Editing an antibody against a glyoxalase-family enzyme

A glutamine on a loop just past a helix sat at the center of this site, surrounded by side chains from both antibody chains. The target was a catechol 2,3-dioxygenase-like lactoylglutathione lyase family enzyme from Gammaproteobacteria, and the binder was an antibody Fv. Every structure and every effect on binding described here was computed, and none was measured.

Target sequence: MISRIDHIVLTVADIEQSVQFYVKVLGMEEVTFGNGRRAVKFGNQKINFQTIGQELRNHSLEGSGDLCLITNWKLEDVIAHLESNQVNLLEGPVEKSGANGMITSIYFNDLDNNLVEVSRYIDQEQSDL

Starting antibody: VH: QVQLQESGPGLVAPSQSLSITCTVSGFSLTLNNVNWVRQPPGKGLEWLGMISYTGRTHYNSALKSRLSISKDNSKSQVFLKMNSLHTDDTARYYCARVNYGSMDYWGQGTTLTVSS VL: DIVLTQSPASLSASVGETVTITCRASGNIKYDLAWYQQKQGKSPQLLVYYASLLADGVPSRFSGSGSGTQYSLKINSLQPEDFGSYYCQHFDDKTWTFGGGTKLEIK

Numbering runs sequentially along each chain. Antibody residues are marked heavy-chain or light-chain, and unmarked residues belong to the target. That central glutamine was Gln86. The heavy chain also covered Glu83, Asn88 and Leu89, and its Tyr100 reached Phe21, Val87 and Leu111. The light chain faced Gln17, Lys24 and Leu111. Each round was compared with the working design, the best so far.

Round 1 paired heavy-chain S52Q with light-chain S52N, and predicted binding was about the same. The longer glutamine hydrogen-bonded to the backbone of Glu83, while the asparagine kept the serine's bond to Asp14. Both positions seemed to tolerate these polar swaps. Neither was kept.

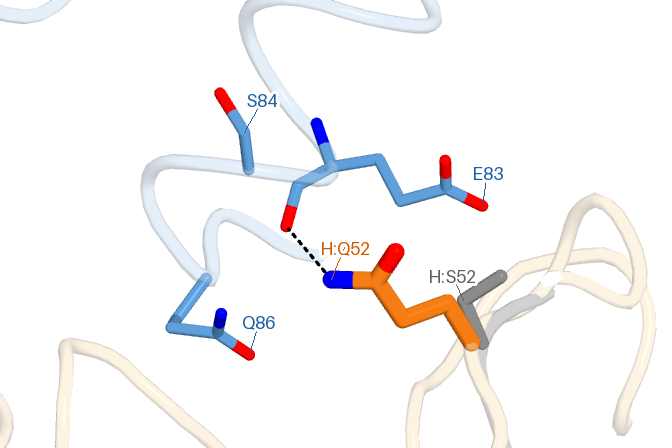
Heavy-chain S52Q near Glu83 and Gln86, with the old side chain gray, the new one orange and the target blue. Dashes in these pictures mark polar contacts in a single prediction; a bond that most other predictions lack is treated as absent in the text.

Round 2 tried heavy-chain T54H and light-chain D32Q, which ranked level in silico. Histidine preserved the hydrogen bonds to Glu83 and added contact with Ile79, but the uncharged glutamine could not maintain the salt bridge to Lys24. Gain and loss may have cancelled, and the working design stood.

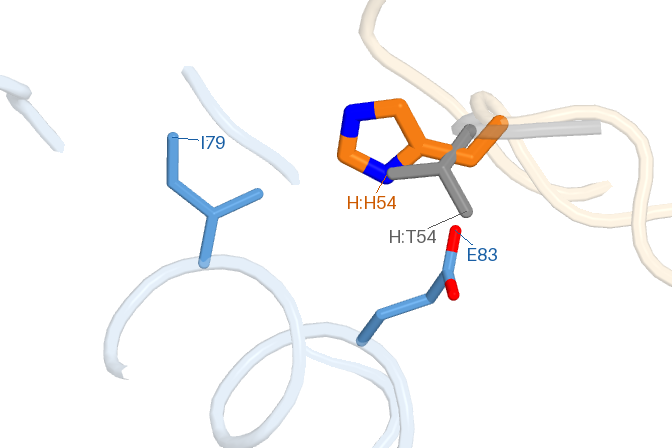
Heavy-chain T54H beside Ile79 and Glu83.

Round 3 combined heavy-chain T54I and Y100F with light-chain Y31M and Y50G, and predicted binding was stronger. Isoleucine traded hydrogen bonds to Glu83 for packing against it and Ala80. Phenylalanine gave up the tyrosine's bonds to the Asn109 and Asp110 backbone but stayed among Phe21, Val87 and Leu111, a hydrophobic patch that plausibly suited a plain ring. Methionine still touched Gln17, while glycine retained only a backbone bond there. No single edit could be credited, and all four entered the working design.

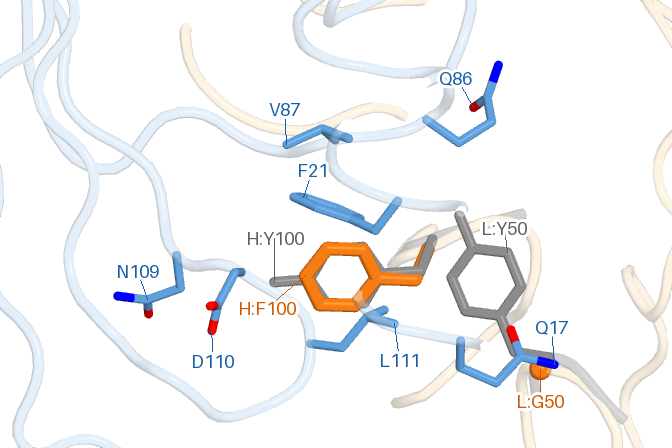
Heavy-chain Y100F and light-chain Y50G with Gln17, Phe21, Val87 and Leu111.

In round 4, heavy-chain L31N, I54T and F100Y with light-chain G50Y came out behind in the prediction. Asparagine held Leu89 as leucine had, and the three reversions restored their earlier hydrogen bonds and packing. The contacts did not explain the decline, though they showed that extra hydrogen bonds need not raise a design's rank. The set was dropped.

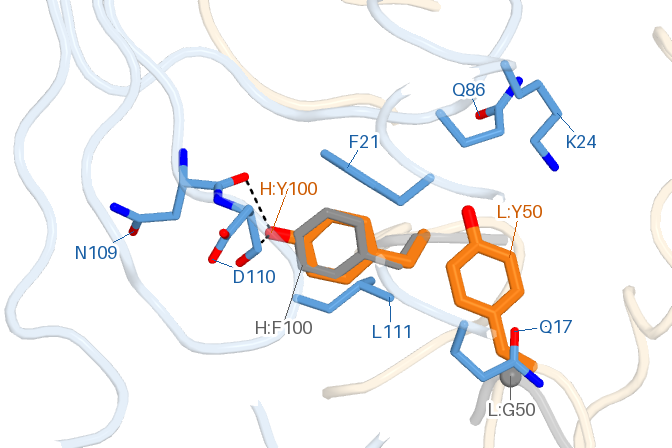
Heavy-chain F100Y and light-chain G50Y with Gln17, Asn109, Asp110 and Leu111.

Round 5 brought heavy-chain N32L, F100W and G101T plus light-chain Y49W, and ranked far lower in silico. Leucine could not hydrogen-bond to Asn88, and the light-chain tryptophan lost a bond to the Leu111 backbone. Heavy-chain Trp100 spread toward Val25 and Asn85, the neighboring threonine found no lasting contact, and heavy-chain Asn33 released Gln86. Added bulk may have disturbed the fit, and nothing was retained.

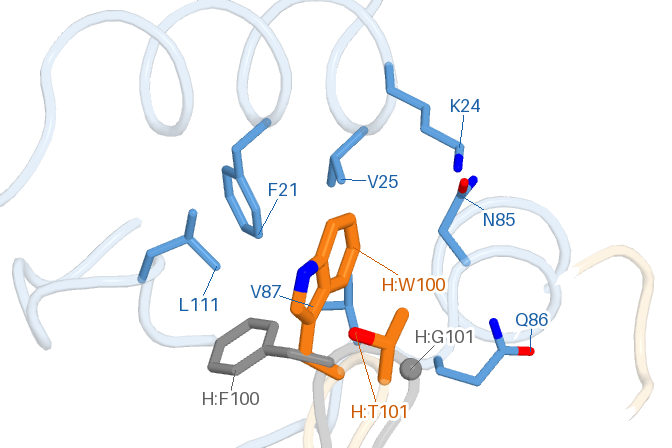
Heavy-chain F100W and G101T near Phe21, Val25, Asn85 and Gln86.

With heavy-chain Y53Q, R56S and F100W and light-chain G50L, round 6 gave much weaker predicted binding and was discarded. The antibody could not be placed reliably, so its new contacts were unknown. The edits removed a ring lying against Ile79, Glu83 and Leu89, along with a salt bridge to Glu83, and either loss could have mattered.

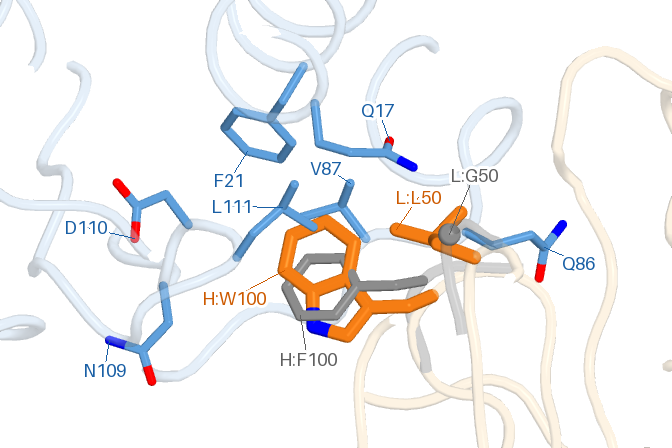
Heavy-chain F100W and light-chain G50L with Gln17, Phe21 and Leu111.

Round 7, heavy-chain L31N and I54T with light-chain L53F and W96I, underperformed badly in silico. The heavy-chain edits made the same contacts as in round 4, and phenylalanine extended from Leu111 to Ala13, Asp14, Gln17 and Asp112. Isoleucine, however, lost the tryptophan's hold on Gln86, as did heavy-chain Asn33 and Met50. Wider contact at the rim apparently could not repay a loosened center, and the working design stayed.

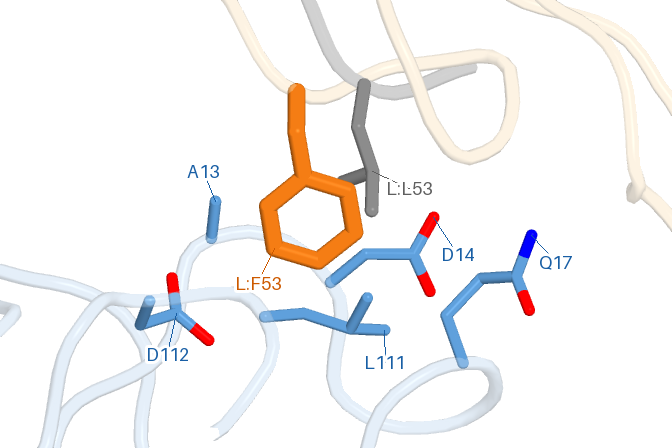
Light-chain L53F among Ala13, Asp14, Gln17, Leu111 and Asp112.

Round 8 introduced heavy-chain L31H, M50S and I54R with light-chain F91L, a set expected to hurt binding. Histidine reached Glu91 and Gly92, and arginine formed a salt bridge with Glu83. Leucine still touched Gln86, but the short serine did not, and light-chain Trp96 also left it. The bridge to Lys24 broke too. Thinner packing around Gln86 was again a possible cause, and the edits were set aside.

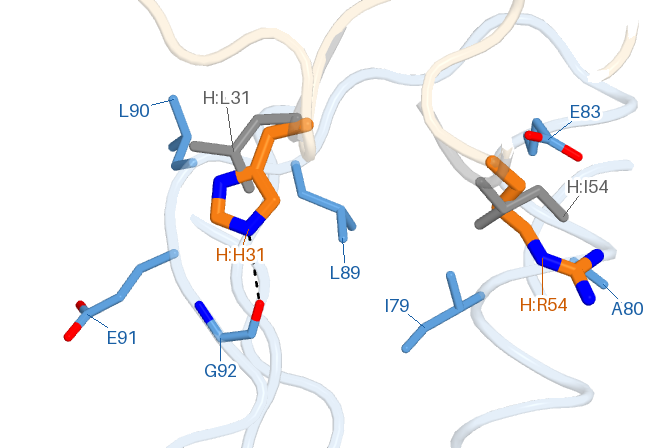
Heavy-chain L31H and I54R with Glu83, Leu89, Glu91 and Gly92.

For round 9, heavy-chain L31N, I54T and R56T with light-chain T95V, predicted binding was weaker. Asparagine kept Leu89, heavy-chain Thr54 regained its bonds to Glu83, and light-chain position 95 stayed clear of the target. The evident loss was the arginine's salt bridge to Glu83, which a short, neutral threonine could not replace. None of these edits was adopted.

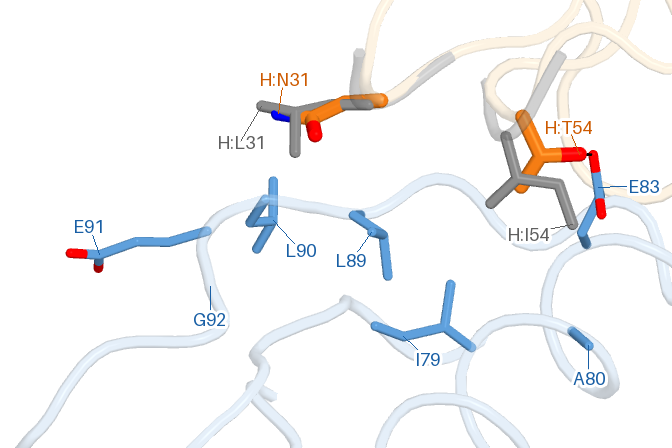
Heavy-chain L31N and I54T with Ala80, Glu83 and Leu89.

Round 10 joined heavy-chain L31N to light-chain A51L and outperformed the working design in silico. Asparagine again preserved the packing and backbone bond with Leu89. Leucine reached Gln17, which alanine had not, while light-chain Met31 shifted onto Gln20 and Phe21 and light-chain Gly50 lost its bond to Gln17. Better packing along this helix may have helped, though the edits were not separated. Both were carried forward.

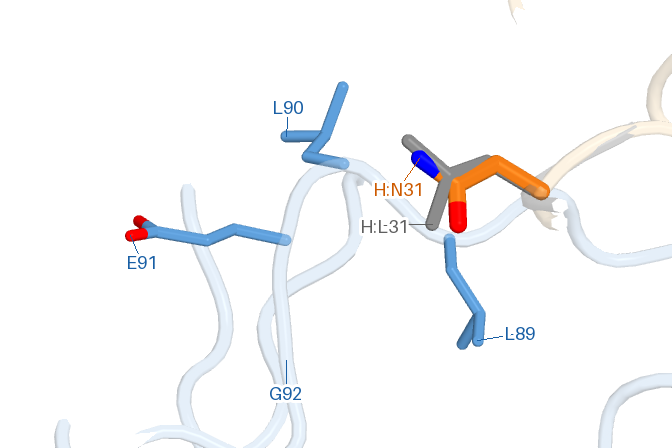
Heavy-chain L31N beside Leu89 and Leu90.

Round 11 made heavy-chain N33D, S52T and R56K with light-chain F91T, and fell far behind in the prediction. No dependable pose emerged. The original residues had all engaged Glu83 or Gln86, so placing an acid near Glu83 or removing a ring from Gln86 might have been responsible. The working design was unchanged.

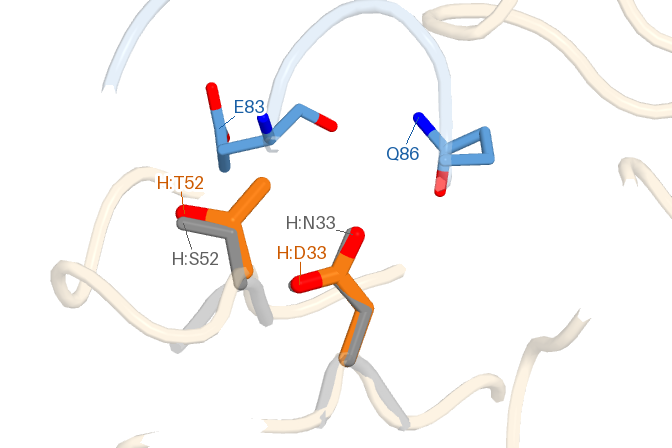
Heavy-chain N33D and S52T, laid onto the earlier design's pose, with Glu83 and Gln86.

In round 12, heavy-chain F100Y with light-chain M31Y, L51A and F91Y ranked much lower in silico and was rejected. Heavy-chain Tyr100 stayed in the hydrophobic patch without a hydrogen bond from its hydroxyl, a possible burial cost. Light-chain Tyr31 touched Gln17 instead of Gln20, Phe21 and Leu111, and alanine withdrew from Gln17. A new bond from light-chain Tyr91 to Gln86 evidently did not compensate.

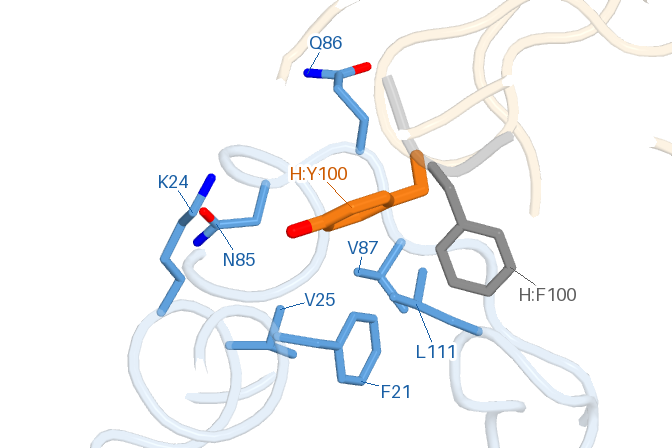
Heavy-chain F100Y among Phe21, Gln86, Val87 and Leu111.

Round 13, heavy-chain V98A and N99I, left predicted binding essentially unchanged. Alanine stopped touching Gln86 but kept the backbone bond to Asn88, and isoleucine replaced a hydrogen bond to Asn88 with packing. These side chains appeared fairly tolerant, but the edits were not kept.

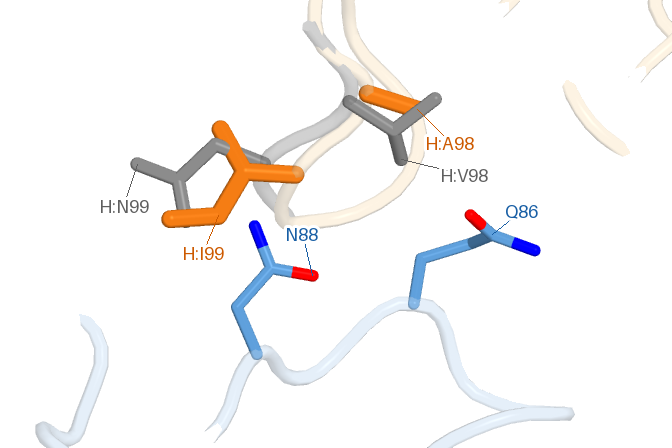
Heavy-chain V98A and N99I with Gln86 and Asn88.

Round 14 combined heavy-chain S52G and I54T with light-chain G50Y and L53R, and came out ahead in the prediction. Glycine surrendered the serine's bond to Glu83, while threonine bonded to that residue again. Tyrosine covered Gln17 and Leu111. Arginine still lay against Leu111, but added hydrogen bonds to its backbone and to Gln17, plus a salt bridge with Asp112. A long, positive side chain plausibly suited this partly hydrophobic, partly acidic edge. Both reversions had also appeared in a lower-ranked set, so their value remained uncertain. All four joined the working design.

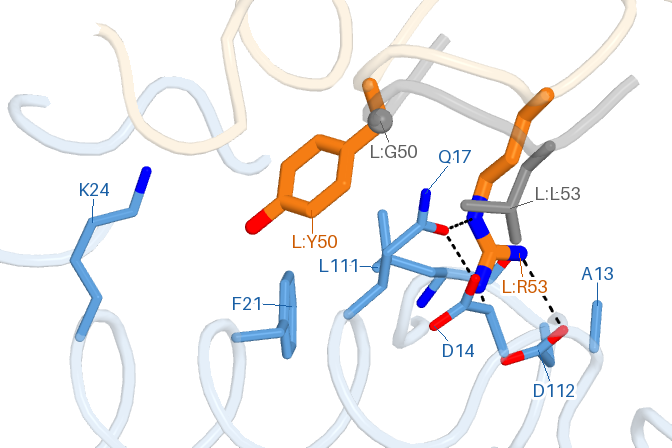
Light-chain L53R and G50Y with Gln17, Leu111 and Asp112.

Round 15 tried heavy-chain G52Y, Y53K and G55S with light-chain L51P, and predicted binding was far weaker. The pose was too uncertain to read. Replacing two glycines may have strained the loop over Glu83, lysine removed the ring that had touched Ile79 and Leu89, and proline could have distorted its own loop. The set was dropped.

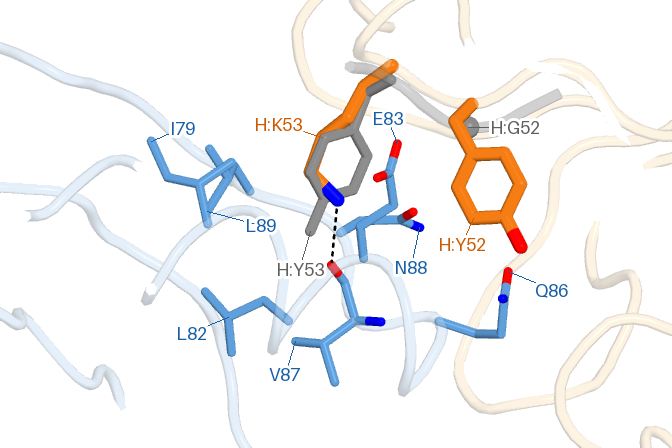
Heavy-chain Y53K and G52Y near Ile79, Glu83 and Leu89.

The best design was the one from round 14, which ranked far above the start in silico and had a confidently modelled interface. It carried heavy-chain L31N, S52G and Y100F and light-chain Y31M, A51L and L53R.

Final antibody: VH: QVQLQESGPGLVAPSQSLSITCTVSGFSLTNNNVNWVRQPPGKGLEWLGMIGYTGRTHYNSALKSRLSISKDNSKSQVFLKMNSLHTDDTARYYCARVNFGSMDYWGQGTTLTVSS VL: DIVLTQSPASLSASVGETVTITCRASGNIKMDLAWYQQKQGKSPQLLVYYLSRLADGVPSRFSGSGSGTQYSLKINSLQPEDFGSYYCQHFDDKTWTFGGGTKLEIK

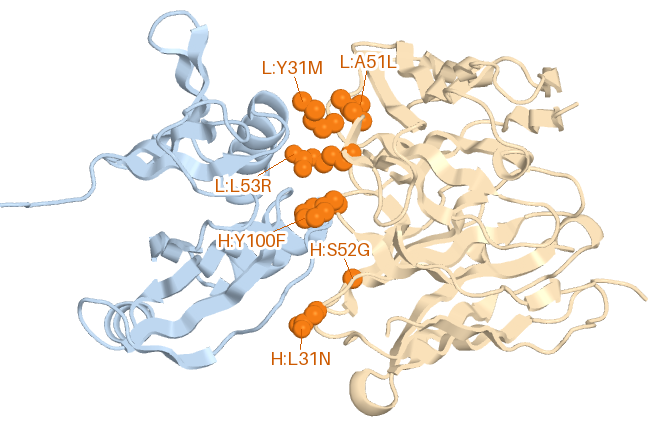
The final complex, with the target pale blue, the antibody pale orange and the changed side chains as orange spheres.

Because edits always came in groups, the preferences at single positions remain inferences. The predictions favor enclosing Gln86 with heavy-chain Asn33 and Met50 and aromatic light-chain Phe91 and Trp96. They favor phenylalanine at heavy-chain 100 against Phe21, Val87 and Leu111, heavy-chain Tyr53 across Ile79, Glu83 and Leu89, and a hydrogen-bonding heavy-chain Asn32 at Asn88. The favored design also offered light-chain Met31 and Tyr50 to the Gln17 helix, light-chain Arg53 to Asp112 and light-chain Asp32 to Lys24. The predictions argue against stripping side chains from around Gln86, putting tyrosine or tryptophan at heavy-chain 100, or replacing heavy-chain Tyr53 or Arg56.